# Tuning a minibinder against a Natrinema output domain protein

The target is a halobacterial output domain-containing protein from Natrinema, and the sequence used here may be a single domain of it.

Target sequence: MVVTTQYDPHSEQTIVSRIVETVSNLAEQEVEELPPLYDSIDPEAVERLFRQSETQELKLIFQYCGYTIRVNATGTIAVEASHQ

The binding site spans helices and loops, where acidic side chains lie among hydrophobic groups and exposed backbone. A 93-residue minibinder meets it with helix 1, the loop that follows, and helix 4.

Starting binder: MSEKEIKKIYKKYMIRLVDILYGYSPKSSEEEFRKKVSKALKEFGDELKDIPETTEVKEAIKEAIKELKKAKKIEEFIKEIKKFLKKLRKLIQ

Modelled complex:
Amino acid sequence: MVVTTQYDPHSEQTIVSRIVETVSNLAEQEVEELPPLYDSIDPEAVERLFRQSETQELKLIFQYCGYTIRVNATGTIAVEASHQ
Amino acid sequence: MSEKEIKKIYKKYMIRLVDILYGYSPKSSEEEFRKKVSKALKEFGDELKDIPETTEVKEAIKEAIKELKKAKKIEEFIKEIKKFLKKLRKLIQ
């Protein structure tokens, strides 16, 4: 199963916290109970890559909480269970 | 002030704290992270100052600030933030 959401640049929420929220919903765990994102990927690096308006061809793929996270240049966040 | 308006304030600061928390990395300035959290909690309390219906949350904010000042290790600091977020989330629901 793949859950897809969009990052909205007009939202007060960052792309990092959008990723964490999406995982929280799929895992059915409260956000504050998830492990730190920095164990999986540098959140500052993620924010820097997607904050810059000139990012053109960007695909980011990493593992977090047993899910595969895919983020593309249009702000689409796809979350899929990796392996149980 | 209505319950809906109060919950909007709670949600605003919950989102802000989650953003700060999950944006943190050991490569980042720990001092700046601590400052961002403290500033968010101070502003949260200030926004609730004249709203009498929010006494429980205002007391929780005071306790969180007190415990965060005692936290010497970043792991303890993060744990206290999560504790506060759990309490706030229950109050929003």

Every structure and binding outcome described here is computed, not measured. Each step makes one mutation in the binder and compares it with the parent, the best design so far.

## Step 1: K82Y

Carrying K82Y, the design is predicted to be a stronger binder than the parent. In helix 4, the lysine lies against target E32 and hydrogen-bonds to the backbone of target L34. Tyrosine does both and also reaches target P36, whose ring is a natural partner for an aromatic side chain and may explain the gain.

Elsewhere, binder S25 gains a hydrogen bond to target D42 and binder I78 meets target Y38, while binder I15 leaves target Q13 and binder D19 loses its bond to target T14. K82Y is carried forward.

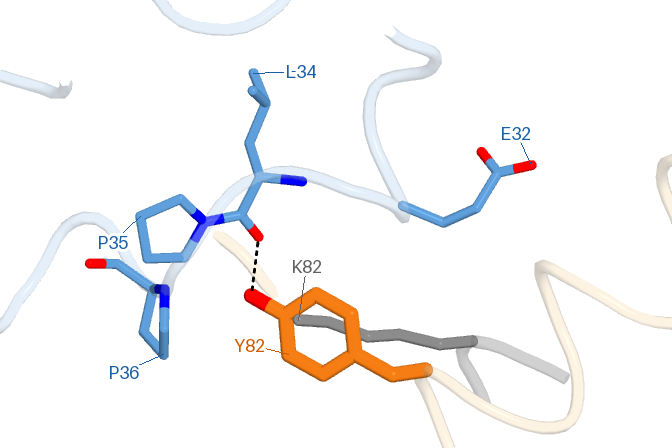
K82Y beside target E32, L34 and P36, with the old side chain gray, the new one orange and target residues blue. The close-ups each come from a single predicted structure, whose polar contacts are dashed; a bond that most other predictions lack is treated as absent in the text.

## Step 2: S28G

As a result of S28G, predicted affinity increases. The loop serine hydrogen-bonds to target E44, whereas glycine only grazes that residue, so the contacts do not explain the gain. Glycine allows backbone angles that other residues resist, which may help the loop settle. S28G joins the parent.

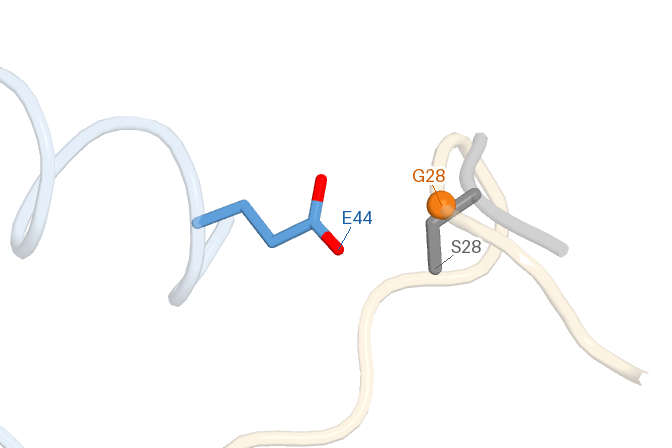
S28G shown with target E44.

## Step 3: D19S

D19S is predicted to weaken binding. Both aspartate and serine hydrogen-bond from helix 1 to target S17, but nearby binder Y22 stops resting against target V31. Making the same bond with a shorter side chain may shift the helix. The parent keeps D19.

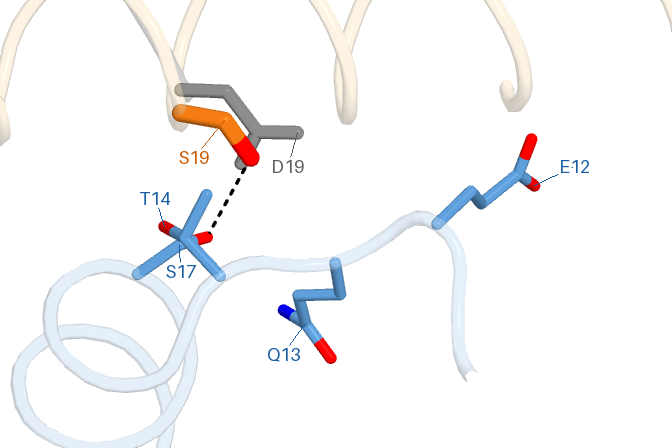
D19S among target E12, Q13, T14 and S17.

## Step 4: R89M

The model says R89M greatly weakens the interface with the target. The helix 4 arginine lies along target E30 and E32 and forms salt bridges with both. With methionine, the binder cannot be placed reliably. Methionine is long but uncharged, so it probably cannot hold this acidic pair. R89 stays.

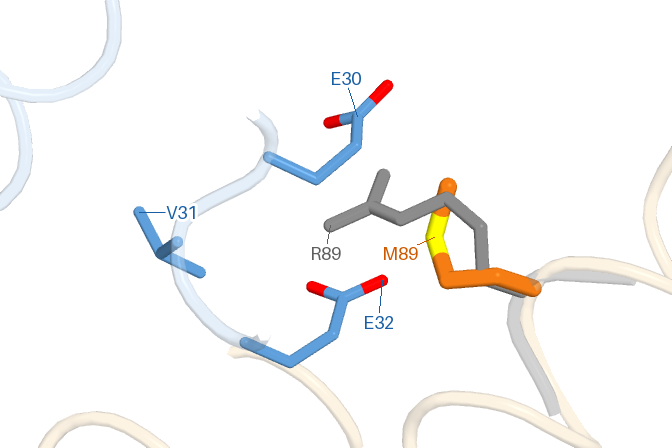
R89M laid onto the parent's pose, near target E30, V31 and E32.

## Step 5: S25Y

S25Y yields a binder expected to grip the target far less firmly than the parent. The loop serine hydrogen-bonds to target D42 and sits against target E44, while the tyrosine variant has no dependable binding arrangement. A bulky ring may crowd this spot and carry the hydroxyl beyond its partner. The mutation is dropped.

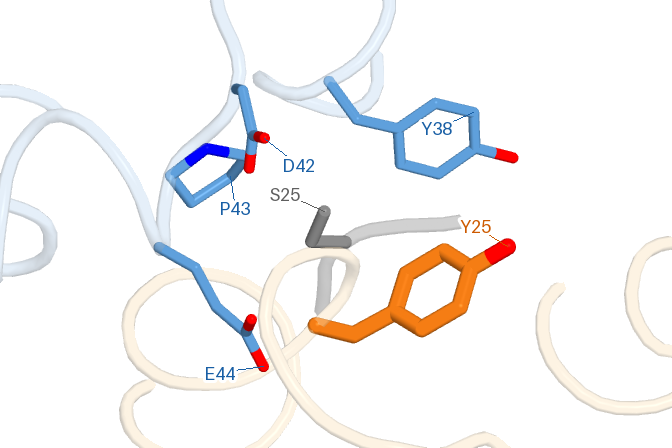
S25Y superimposed on the parent's pose, with target Y38, D42, P43 and E44.

## Step 6: P26A

With P26A, the design is predicted to be a much weaker binder than the parent. Proline rests against target Y38, and without it the binder's position becomes uncertain. Alanine offers an aromatic neighbor less surface and also frees the loop backbone, and either change could be responsible. P26 is retained.

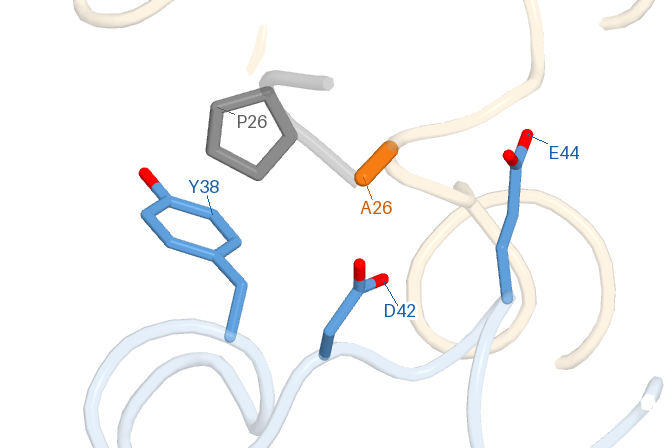
P26A laid onto the parent's pose, beside target Y38, D42 and E44.

## Step 7: R89K

As a result of R89K, computed affinity falls sharply. Lysine preserves the positive charge facing target E30 and E32, yet no convincing complex emerges. Charge alone therefore seems insufficient. Arginine ends in a broad guanidinium group that can span neighboring carboxylates, a feature both lysine and methionine lack. The parent is unchanged.

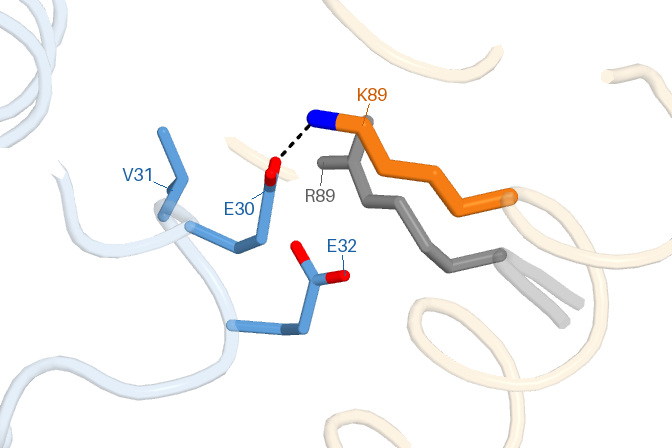
R89K with target E30, V31 and E32.

## Step 8: D19N

D19N greatly improves predicted binding. Aspartate bonds only to target S17. Asparagine keeps that link, adds a backbone hydrogen bond to the same residue, bonds to the backbone of target E12 and T14, and nestles against target Q13 and T14. Binder I15 also comes to rest on target E12 and Q13.

Asparagine is about the size of aspartate, but its neutral amide can donate hydrogen bonds as well as accept them. Serine also removes the charge and fares worse, so the amide's reach and bonding pattern probably make the difference. D19N is carried forward.

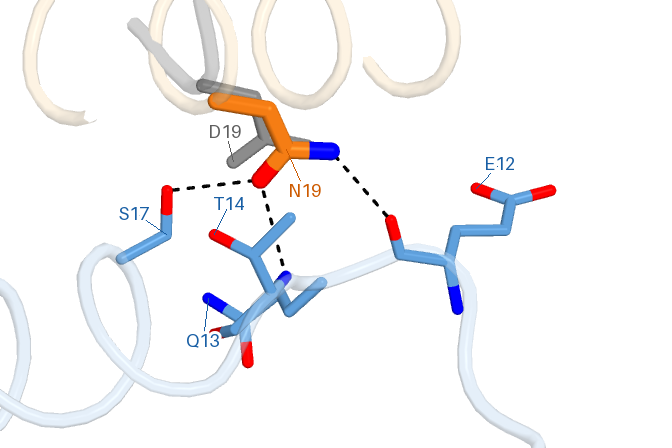
D19N alongside target E12, Q13, T14 and S17.

## Step 9: V18Q

According to the model, V18Q severely weakens the interface. The helix 1 valine makes a hydrophobic contact with target V31, whereas glutamine merely brushes target S17. Binder Y22 loses its bonds to the backbone of target V31 and L34, and binder N19 loses its backbone bond to target S17.

New contacts, from binder Y22 to target S17 and from binder Y82 to target V31, do not compensate. The longer, polar side chain appears to unseat its neighbors. V18 stays.

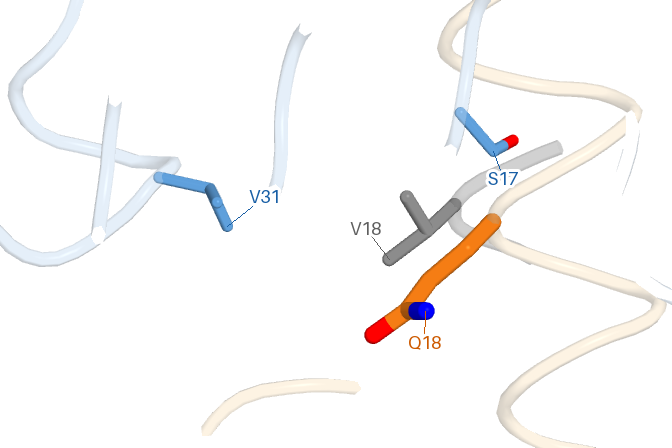
V18Q shown with target S17 and V31.

## Step 10: Y22L

Y22L yields a binder predicted to hold the target much less firmly than the parent. From helix 1, tyrosine touches target V20, V31 and P36 and hydrogen-bonds to the backbone of target V31 and L34. Leucine touches target S17, V20 and V31 but has no hydroxyl for those bonds.

The losses spread: binder V18 leaves target V31, and the backbone bonds linking binder N19 to target S17 and binder Y82 to target L34 disappear. Hydrophobic contact alone seems inadequate here, and Y22 is kept.

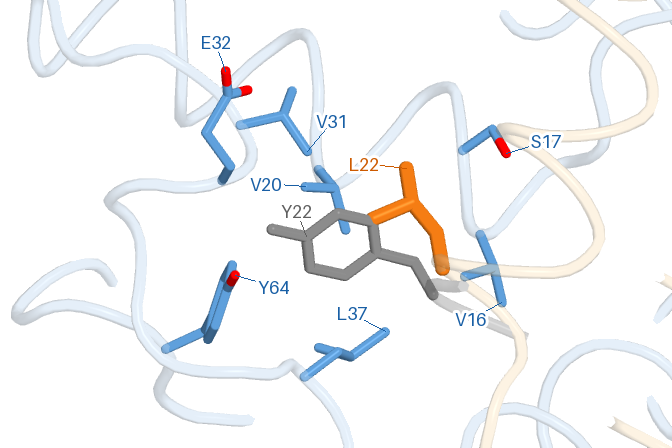
Y22L amid target V16, S17, V20 and V31.

## Step 11: Y22S

Carrying Y22S, the design is expected to bind far more weakly than the parent. Serine contacts target V16 and S17 in place of the tyrosine's partners, and binder V18, N19 and Y82 suffer the same losses as with leucine. A hydroxyl apparently needs the long ring to deliver it to the target backbone. The parent stands.

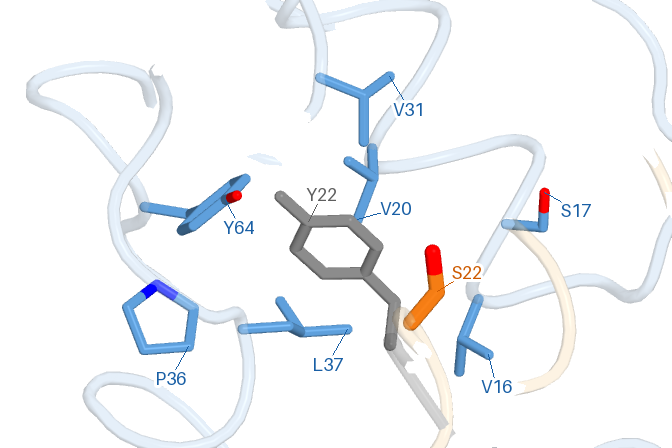
Y22S with target V16, S17, V20, V31 and P36.

## Step 12: I15L

As a result of I15L, modelled affinity rises. Both isomers lie against target E12 and Q13 from helix 1, and binder Y22 gives up its packing with target V31, so the contacts offer no clear explanation. Leucine generally suits a helix better than the beta-branched isoleucine, which may contribute. I15L enters the parent.

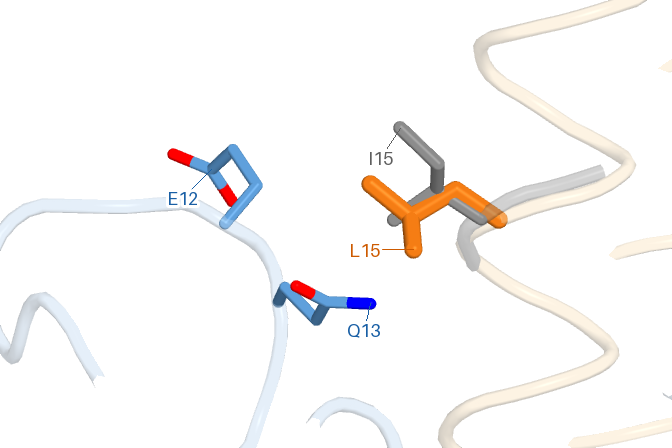
I15L next to target E12 and Q13.

## Step 13: R89Q

R89Q is predicted to weaken binding greatly. Glutamine can form hydrogen bonds but cannot replace the salt bridges to target E30 and E32, and the binder's placement is again unreliable. Together with methionine and lysine, this suggests that the position needs both the charge and the shape of arginine. R89 remains.

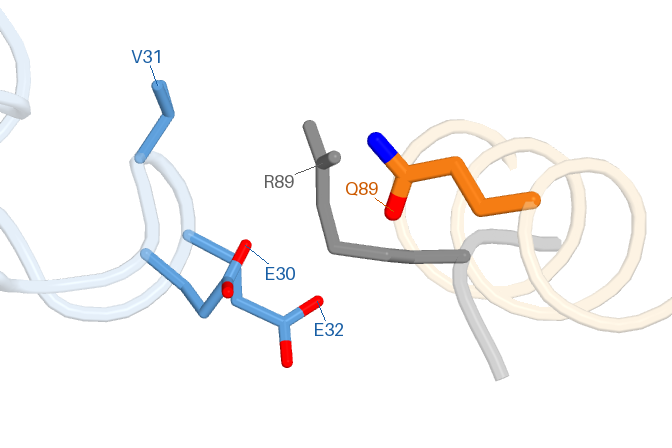
R89Q near target E30, V31 and E32.

## Step 14: Y22E

The model says Y22E leaves a much weaker interface. Tyrosine meets target V20 and P36 and bonds to the target backbone, while glutamate gives no trustworthy complex to inspect. Like leucine and serine, it lacks the hydroxyl-bearing ring, and its charge is probably unwelcome in a hydrophobic spot on an acidic surface. It is not adopted.

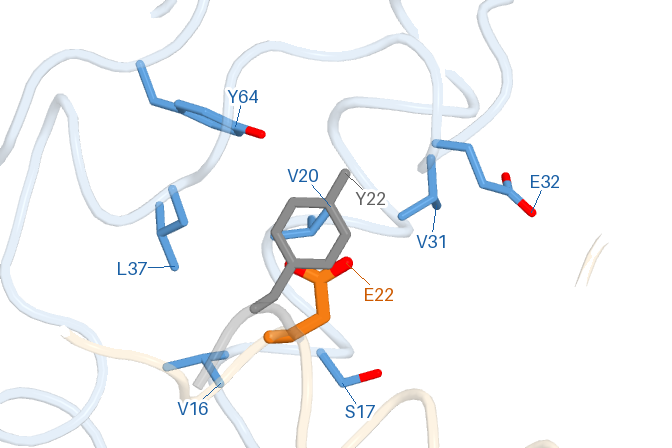
Y22E among target S17, V20, V31 and E32.

## Step 15: K86Y

K86Y yields a binder expected to grip the target less firmly than the parent. The helix 4 lysine contacts target E32 and E33, forming a salt bridge with the latter. Tyrosine retains only target E32, although binder Y22 regains its packing with target V31.

The lost charge pair is the likely cost, and K86 stays. One helical turn away, at binder position 82, the same substitution has no salt bridge to sacrifice.

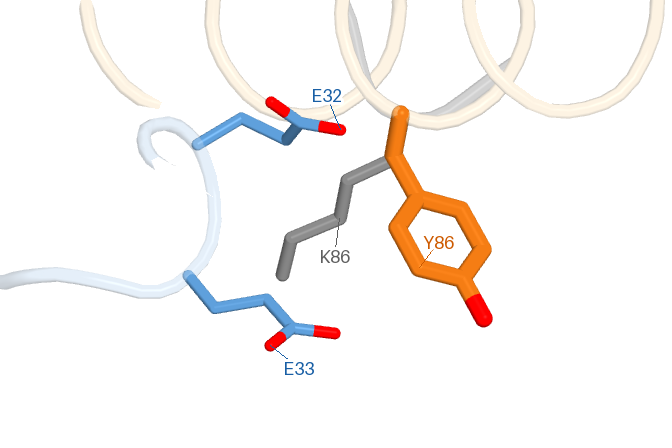
K86Y beside target E32 and E33.

## Step 16: L15D

With L15D, the design is predicted to be a far weaker binder than the parent. Leucine leans on target E12 and Q13, but aspartate makes no lasting contact. Binder N19 also loses a hydrogen bond to target T14 and its backbone bond to target S17. The acid may be repelled by target E12, and it lacks the nonpolar surface of leucine or isoleucine. L15 is retained.

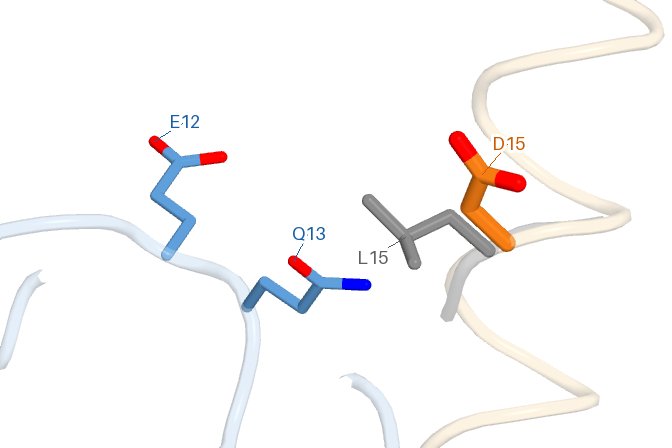
L15D shown with target E12 and Q13.

## Step 17: L85F

As a result of L85F, predicted affinity drops steeply. Either side chain touches target E32 from helix 4, but with phenylalanine, binder Y82 leaves target P36 and binder K86 loses its salt bridge to target E33. The larger side chain may wedge the helix away from these partners. L85 stays.

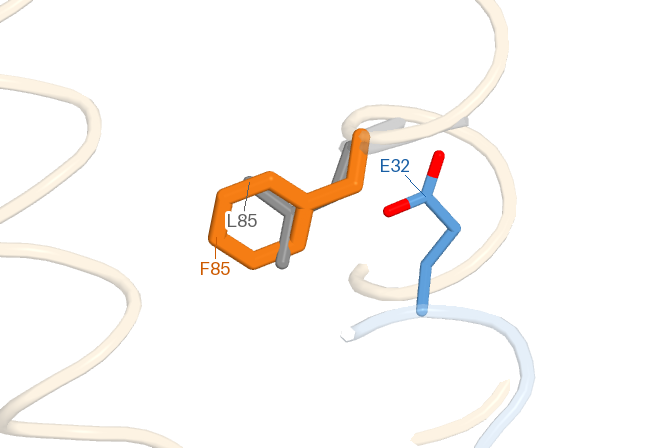
L85F next to target E32.

## Step 18: S29A

S29A has essentially no effect on predicted binding. Serine and alanine alike only skim target E44, so this loop position seems to have little to gain or lose from the swap. The parent keeps S29.

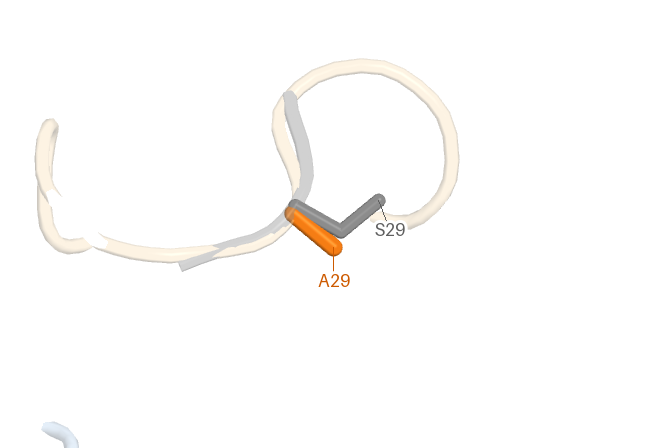
S29A, with no target residue close enough to be drawn.

## The design with I15L+D19N+S28G+K82Y

The best design overall carries I15L+D19N+S28G+K82Y. It is predicted to bind far better than the starting binder, and its interface is modelled with confidence.

Final binder: MSEKEIKKIYKKYMLRLVNILYGYSPKGSEEEFRKKVSKALKEFGDELKDIPETTEVKEAIKEAIKELKKAKKIEEFIKEIYKFLKKLRKLIQ

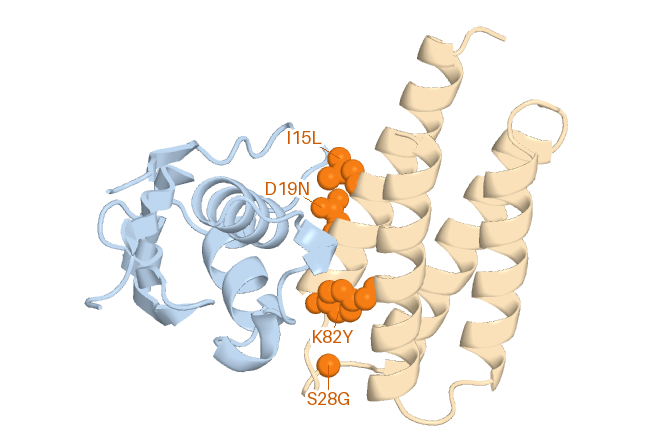
The whole final complex, with the target pale blue, the binder pale orange and side chains that differ from the start as orange spheres.

## What this target wants from a binder

On binder helix 1, the predictions favor side chains that hydrogen-bond to exposed target backbone: asparagine at 19 for target E12 and T14, and tyrosine at 22 for target V31 and L34. Nonpolar neighbors support them, with leucine at 15 against target E12 and Q13 and valine at 18 against target V31.

In the binder loop, they favor serine at 25 for target D42, proline at 26 for target Y38, and glycine at 28, while position 29 accepts serine or alanine. On helix 4, they favor tyrosine at 82 for target L34 and P36, leucine at 85 against target E32, lysine at 86 for target E33, and specifically arginine at 89 for target E30 and E32.

The predictions argue against aromatic bulk at binder positions 25 and 85, an acid at 15, a longer polar side chain at 18, serine at 19 and alanine at 26. They also discourage replacing binder Y22 or giving up the salt bridges of helix 4.